Side-chain edits to a minibinder for a DsbA family oxidoreductase

The starting design is a 71-residue minibinder that rests two helices against a bacterial DsbA family oxidoreductase. All structures and binding changes here are computed, and none has been measured.

Target sequence: MALKVTVFSDFVCPFCYIGLETMRKLAPEFGVDLQWRGFEIHPEWPAEGIEAEKVYARMMSPQARAAVWQRISAMAEAVGVRMTPPARLTNSHAALMAAEYAQEEGRGEVFERSVYRAYFEEGANIGDIEVLKKLGAEAGLAPELVAEAARSPKYDLKLKNNALVASRHGVTGVPTFFIGDFPLVGAQSEDVMRQILARASQRLASQQ

Starting design: MKEFLKEVEEVLDNKELSEEEKLKKMEEIFDKYLEKDDPDVLLHYLFQAGFDKEGMIQFAKNMYEIKKLYR

Predicted complex (target, then binder):
């Protein structure tokens, strides 16, 4: 009896990376069947991306930005990942389309994790088709089919459908997990996520 | 973030407020913390809410509901 969990997530969100790694750590304990839904949070960013300093300098001091990344780093360490502040805020649309293709091919989890790692751990430009092709090959996908998917109207439509589904469920930010019908918004701690998963698992068992 | 969430919790616990009044007060609380250049609020606004005030309100309400389940 699998516990269905859906997540709305974007590759450029550090909380999404942290939250997904936390969920994957807990998933075996509760028999979680995780369904990943790409959700683009910065469609306004240009296709070539934008320098992080241009965005963040308008909103916070260098000291506040450093404090923000110290908090993110501490959260990441708790789930066994190391993150660095991206120097370039990459438009994620191509990567999200490639991820829809990867999911159809049964390689979604592997591909998605590699994109997060490339962006947050390795500083890669995930808007670059050659980067996506390489990540796809490492996930067992044909690189040229990854490139085709990254510009495909089929997968663009799937992302639009994800946005419509998210809107109908009141999702306005990421990560948002649905554990059964219960929304878990943001990258919650392992303890909180475990408690919510345990409650959902017990309710599922009692419904029979 | 603690202070932001505490002020939101006080609004959500106030039985004398309509849902419309609660939303308006939560938006005012968020605007206050954004104007204060609070780094914790900025963090969540930038990354979790994707520059969306509605997303920050949803986050705060979800934290409130989780807290109620395990009080």
């Amino acid at each position: 009896m699998a516990l269905k969990v859906t997540v709305f997530s974007d590759f450029v969100c550090p909380f999404c990376y942290i939250g997904l790694e936390t969920m994957r750590k807990l998933a075996p304990e509760f028999g979680v069947d995780l369904q990943w839904r790409g959700f683009e949070i910065h469609p306004e960013w240009p296709a070539e991306g934008i320098e992080a300093e241009k965005v963040y300098a308008r909103m916070m001091s260098p000291q506040a930005r450093a404090a923000v990344w110290q908090r993110i780093s501490a959260m990441a360490e708790a789930v066994g990942v190391r993150m660095t502040p991206p120097a370039r805020l990459t438009n994620s649309h191509a990567a999200l389309m490639a991820a829809e293709y990867a999911q159809e091919e049964g390689r979604g989890e592997v591909f998605e994790r590699s994109v997060y790692r490339a962006y947050f751990e390795e500083g890669a430009n995930i808007g670059d088709i050659e980067v996506l092709k390489k990540l796809g090959a490492e996930a067992g996908l044909a690189p040229e089919l990854v490139a085709e998917a990254a510009r495909s109207p089929k997968y663009d439509l799937k992302l639009k459908n994800n946005a419509l589904v998210a809107s109908r469920h009141g999702v306005t930010g990421v990560p948002t997990f649905f554990i059964g019908d219960f929304p878990l918004v943001g990258a919650q701690s392992e303890d909180v996520m475990r408690q919510i998963l345990a409650r959902a698992s017990q309710r599922l068992a009692s419904q029979q | 973030m603690k202070e932001f969430l505490k002020e939101v919790e006080e609004v959500l616990d106030n039985k004398e407020l309509s849902e419309e009044e609660k939303l308006k007060k939560m938006e005012e609380i968020f605007d206050k913390y954004l104007e204060k250049d609070d780094p914790d609020v900025l963090l969540h606004y930038l990354f979790q809410a994707g520059f969306d005030k509605e997303g920050m309100i949803q986050f705060a309400k979800n934290m409130y509901e989780i807290k109620k389940l395990y009080r």

The binder's third helix sets Leu43, Leu46 and Phe47 against a largely hydrophobic patch that includes target Phe15, Tyr56 and Met59, while its Gln48 makes a backbone hydrogen bond with target Val174. The fourth helix follows the target strand from Phe182 to Val185 and ends beside a target helix.

Problem: Is changing aspartate 37 to isoleucine predicted to strengthen or weaken binding?

Solution: It is predicted to weaken it greatly. Asp37 sits in a binder loop and only grazes target Met59, Met60 and Ser61. The variant cannot be placed reliably, and such faint contacts do not explain the loss.

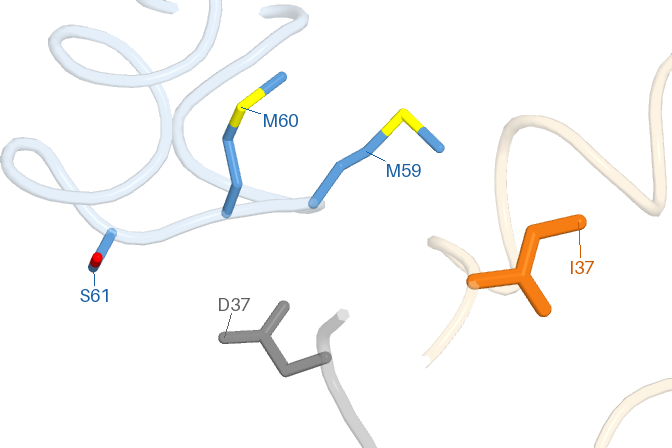
Aspartate 37 to isoleucine, overlaid on the earlier pose, with the old side chain gray, the new one orange, and target Met59, Met60 and Ser61 blue. Each close-up shows one of several predicted models, with close polar atoms joined by dashes; some don't hold up in repeat predictions, and the text doesn't count them.

Problem: What would you expect from changing glycine 55 to arginine?

Solution: Expect much weaker binding. Gly55, in the fourth helix, lies just within reach of target Thr172, and with arginine no dependable binding arrangement emerges. A long, charged side chain may not fit where there was only a hydrogen.

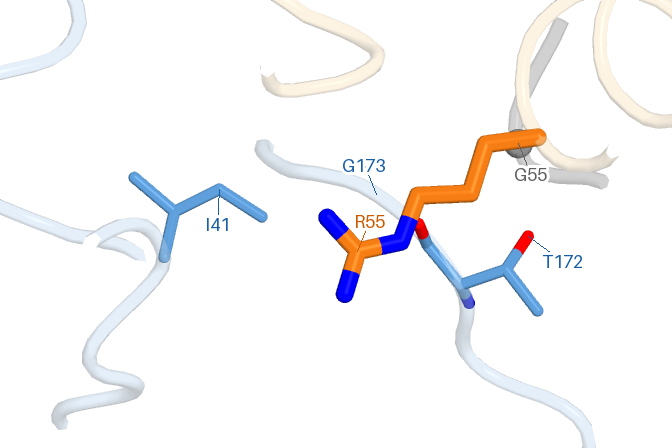
Glycine 55 to arginine, near target Ile41, Thr172 and Gly173.

Problem: How does changing phenylalanine 51 to tyrosine stack up against the working design?

Solution: It falls behind on predicted binding. The binder's loop residue Phe51 touches target His42 and Met59, whereas tyrosine keeps only Met59. The added hydroxyl may shift the ring away from the histidine.

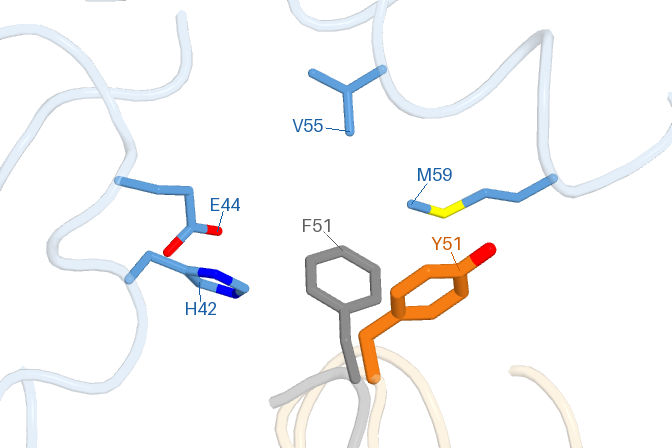
Phenylalanine 51 to tyrosine, with target His42, Glu44, Val55 and Met59.

Problem: Is changing asparagine 62 to tyrosine predicted to help or hurt binding?

Solution: It is predicted to hurt badly. From the fourth helix, Asn62 hydrogen-bonds to the backbone of target Pro183 and Val185 and lies against Leu184. The variant's placement is uncertain. A small amide suits a strand's exposed edge, and a bulky ring probably cannot reproduce its bonds.

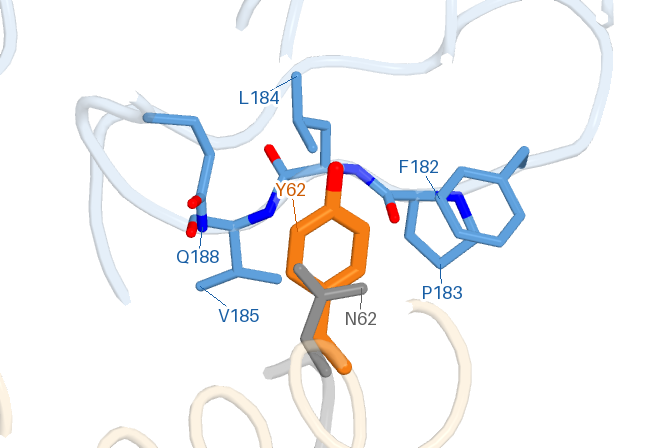
Asparagine 62 to tyrosine, overlaid on the earlier pose beside target Pro183, Leu184 and Val185.

Problem: What should happen on changing leucine 43 to lysine?

Solution: Expect far weaker binding. Leu43 nestles against target Phe15, Val68 and Ile72, and the lysine design finds no convincing position. Burying a charge among those nonpolar side chains is the likely cost.

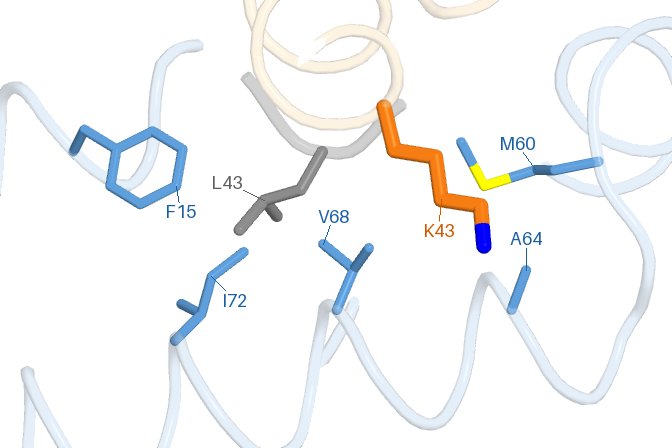
Leucine 43 to lysine, with target Phe15, Val68 and Ile72.

Problem: How does changing leucine 43 to isoleucine compare with the working design?

Solution: It comes out ahead on predicted binding and becomes the working design. Isoleucine keeps target Phe15, Val68 and Ile72 and adds Tyr56, so its differently branched, still nonpolar shape seems to fit better. Neighbors shift too: binder Leu46 gains a backbone hydrogen bond to target His42 but leaves Met60.

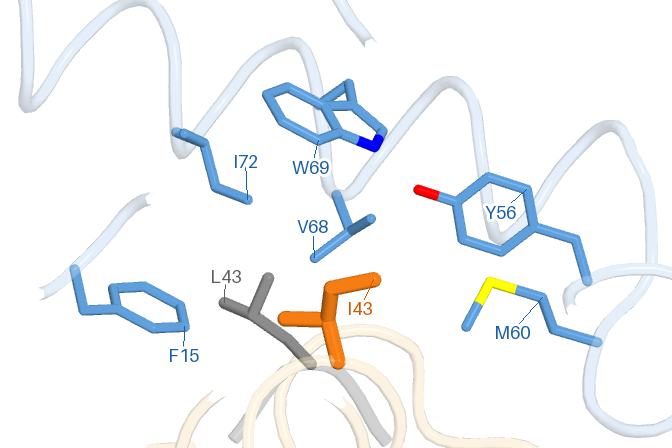
Leucine 43 to isoleucine, with target Phe15, Tyr56, Val68 and Ile72.

Problem: Is changing phenylalanine 47 to arginine predicted to strengthen or weaken binding?

Solution: It is predicted to weaken it sharply. Phe47 now meets target Cys13, Pro14, Phe15 and Leu89, while the arginine design has no trustworthy fit. This nonpolar pocket probably offers a charge little in return for shedding water.

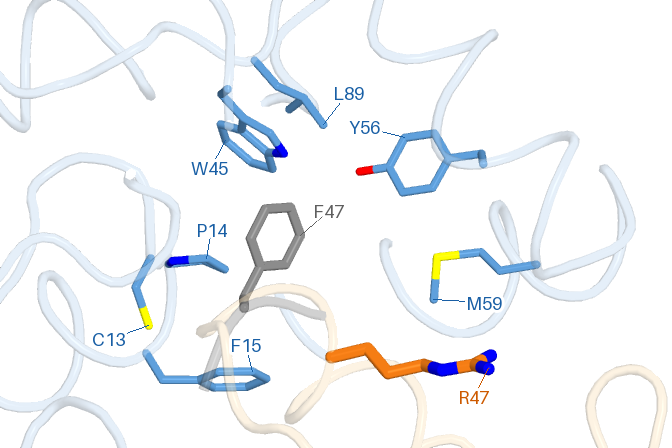
Phenylalanine 47 to arginine, overlaid on the earlier pose near target Cys13, Pro14, Phe15 and Leu89.

Problem: What would you expect from combining aspartate 37 to lysine, glutamate 54 to lysine and tyrosine 70 to leucine?

Solution: Expect stronger binding, and all three edits carry forward. Binder positions 37 and 54 merely brush target Met59 and Thr172, respectively, before and after. At the end of the fourth helix, Leu70 keeps tyrosine's contact with target Arg199 and trades Ile196 for Gln195. Altered packing or the more positive charge could help, but no edit can be credited alone.

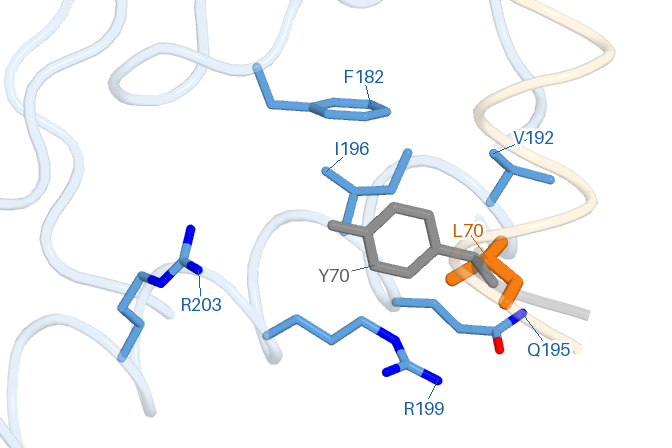
Tyrosine 70 to leucine, with target Gln195, Ile196 and Arg199.

Problem: How does changing phenylalanine 47 to isoleucine fare against the working design?

Solution: It trails on predicted binding. Isoleucine keeps target Pro14 and Phe15 and picks up Cys13, but loses the ring's current contacts with Tyr56, Val68 and Ile72. The backbone bond between binder Gln48 and target Val174 also goes. Being hydrophobic is apparently not enough without the ring's reach.

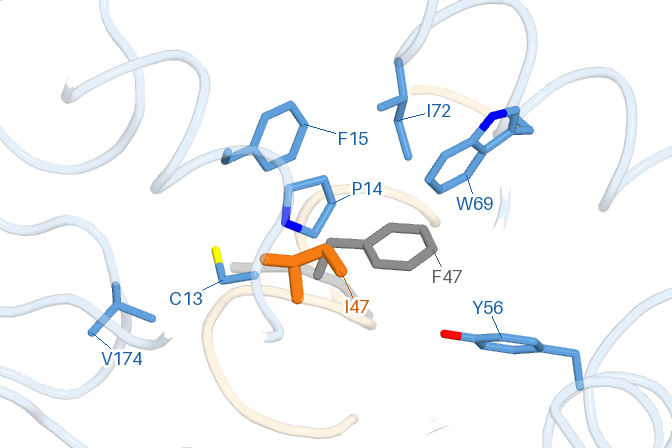
Phenylalanine 47 to isoleucine, with target Pro14, Phe15, Tyr56 and Ile72.

Problem: Is changing phenylalanine 59 to methionine predicted to help or hurt binding?

Solution: It is predicted to help, and the edit is kept. Both side chains lean on target Val185 from the fourth helix. Flexible methionine may settle more easily against the strand, though the contacts show no clear cause.

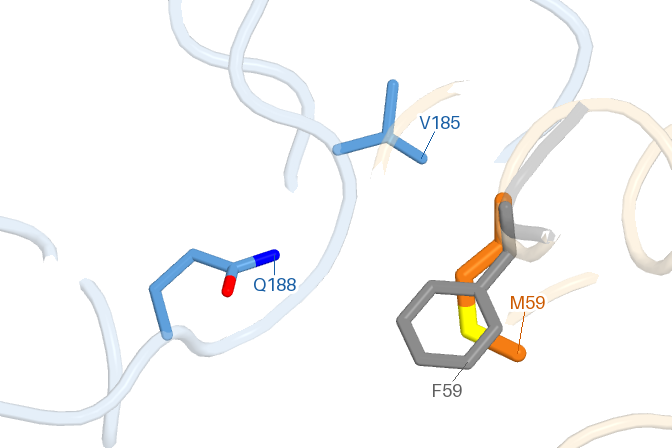
Binder phenylalanine 59 to methionine, beside target Val185 and Gln188.

Problem: What should happen on changing methionine 63 to glutamine?

Solution: Expect stronger binding, so this edit joins the working design. Met63, in the fourth helix, hardly reaches target Gln188, whereas glutamine hydrogen-bonds to it. Giving that polar side chain a polar partner plausibly accounts for the gain.

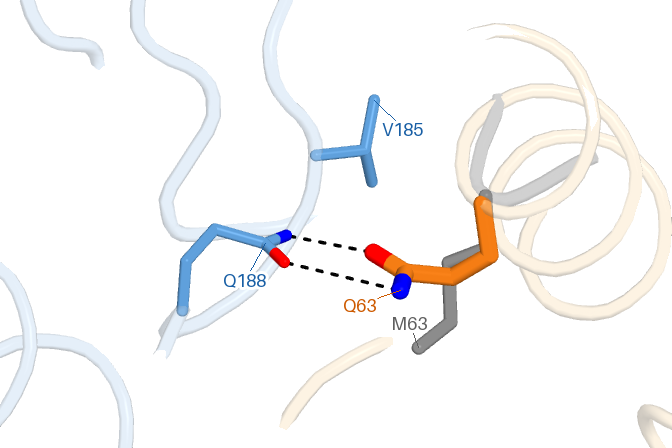
Methionine 63 to glutamine, beside target Val185 and Gln188.

Problem: How does changing aspartate 40 to leucine stack up against the working design?

Solution: It is roughly level on predicted binding and is not kept. Asp40, in the third helix, forms a salt bridge with target Arg71, and leucine rests against that same arginine. Either the charge pair contributes little or the new packing makes up for it.

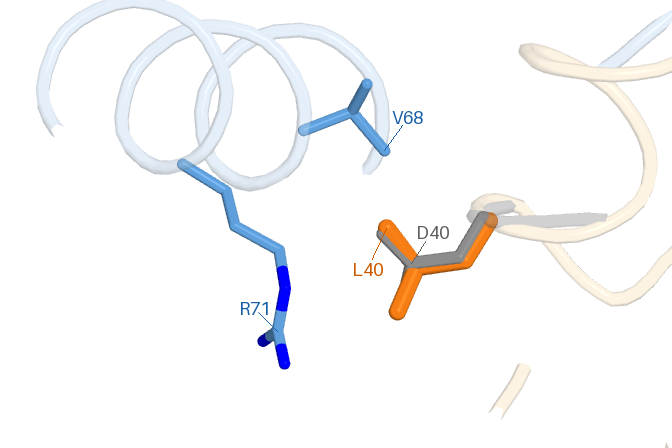
Aspartate 40 to leucine, with target Val68 and Arg71.

Problem: Is changing glycine 50 to methionine predicted to strengthen or weaken binding?

Solution: It is predicted to weaken it greatly. Gly50, in the loop after the third helix, skims target Ile41 and His42. Methionine presses on target Phe39, Ile41 and Thr172, but binder Leu46 loses target Trp45 and binder Phe47 loses target Leu89. The extra bulk may unseat the helix, or the loop may need glycine's flexibility.

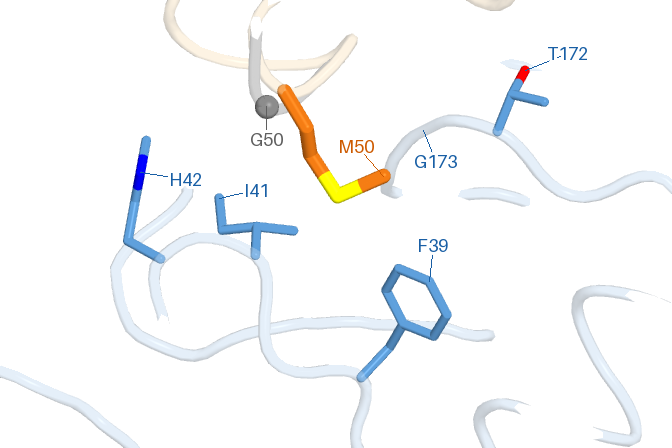
Glycine 50 to methionine, with target Phe39, Ile41, His42 and Thr172.

Problem: What would you expect from changing glutamine 48 to phenylalanine?

Solution: Expect roughly unchanged binding, which leaves Gln48 in place. The ring gives up target Phe15 and adds Gly173, Val185 and Gly186, while the backbone hydrogen bond to Val174 survives. That bond uses no side-chain atoms, which may explain the tolerance.

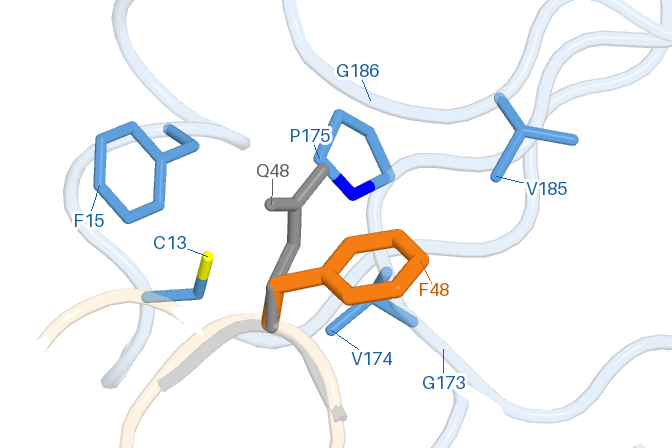
Glutamine 48 to phenylalanine, with target Phe15, Val174, Val185 and Gly186.

Problem: How does combining alanine 49 to tyrosine, asparagine 62 to tyrosine and glutamine 63 to asparagine compare with the working design?

Solution: It lands far behind on predicted binding. Tyr49, in the third helix, lies against target Thr172 and Gly173, where alanine made little contact. Tyr62 touches target Pro183 and Val185 without asparagine's hydrogen bonds, and the shorter Asn63 loses the bond to target Gln188. Tyr62 is a likely contributor, having fared badly alone, but the three effects cannot be separated here.

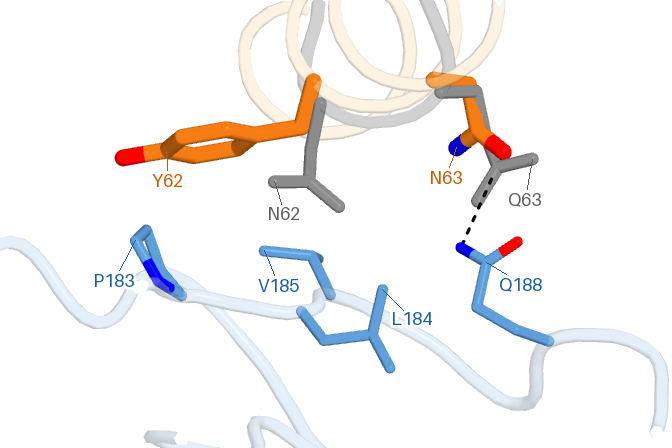
Asparagine 62 to tyrosine and glutamine 63 to asparagine, with target Pro183, Leu184, Val185 and Gln188.

The best design overall carries Lys37, Ile43, Lys54, Met59, Gln63 and Leu70. Its predicted binding ranks far above the starting design's, and its interface is modelled with confidence.

Final design: MKEFLKEVEEVLDNKELSEEEKLKKMEEIFDKYLEKKDPDVLIHYLFQAGFDKKGMIQMAKNQYEIKKLLR

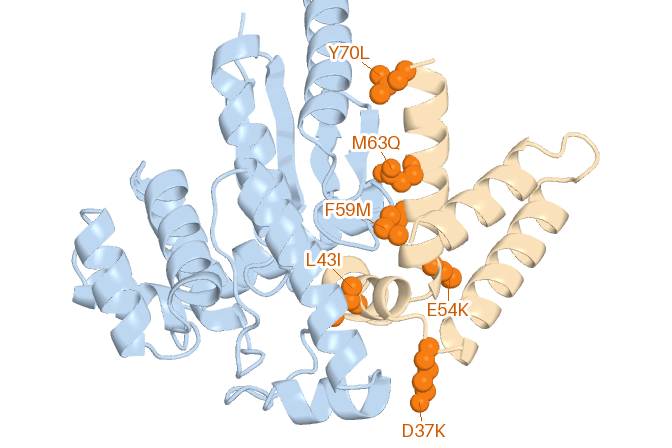
The final complex, with the target pale blue, the binder pale orange and side chains that differ from the start as orange spheres.

The predictions favor a binder that fills the target's hydrophobic patch with well-shaped nonpolar side chains. On the third helix, that means isoleucine at 43 against target Phe15, Tyr56 and Val68, and phenylalanine at 47 reaching from target Pro14 to Tyr56. Binder Leu46 packs alongside them, though it is never varied. The backbone at 48 bonds to target Val174 with either side chain tried, and position 40 accepts aspartate or leucine. In the following loop, phenylalanine is preferred to tyrosine at 51.

On the fourth helix, they favor asparagine at 62 to bond with the target strand's backbone, glutamine at 63 to reach target Gln188, and methionine at 59 against target Val185. Binder Ile66, Leu69 and Leu70 cover the surface around target Phe182, Ile196 and Arg199, although Leu70 is supported only together with Lys37 and Lys54.

The predictions argue against positive charge at binder positions 43 and 47, isoleucine at 37 or 47, and tyrosine at 62. They also disfavor long side chains in place of Gly50 and Gly55, even where the added bulk makes new contacts.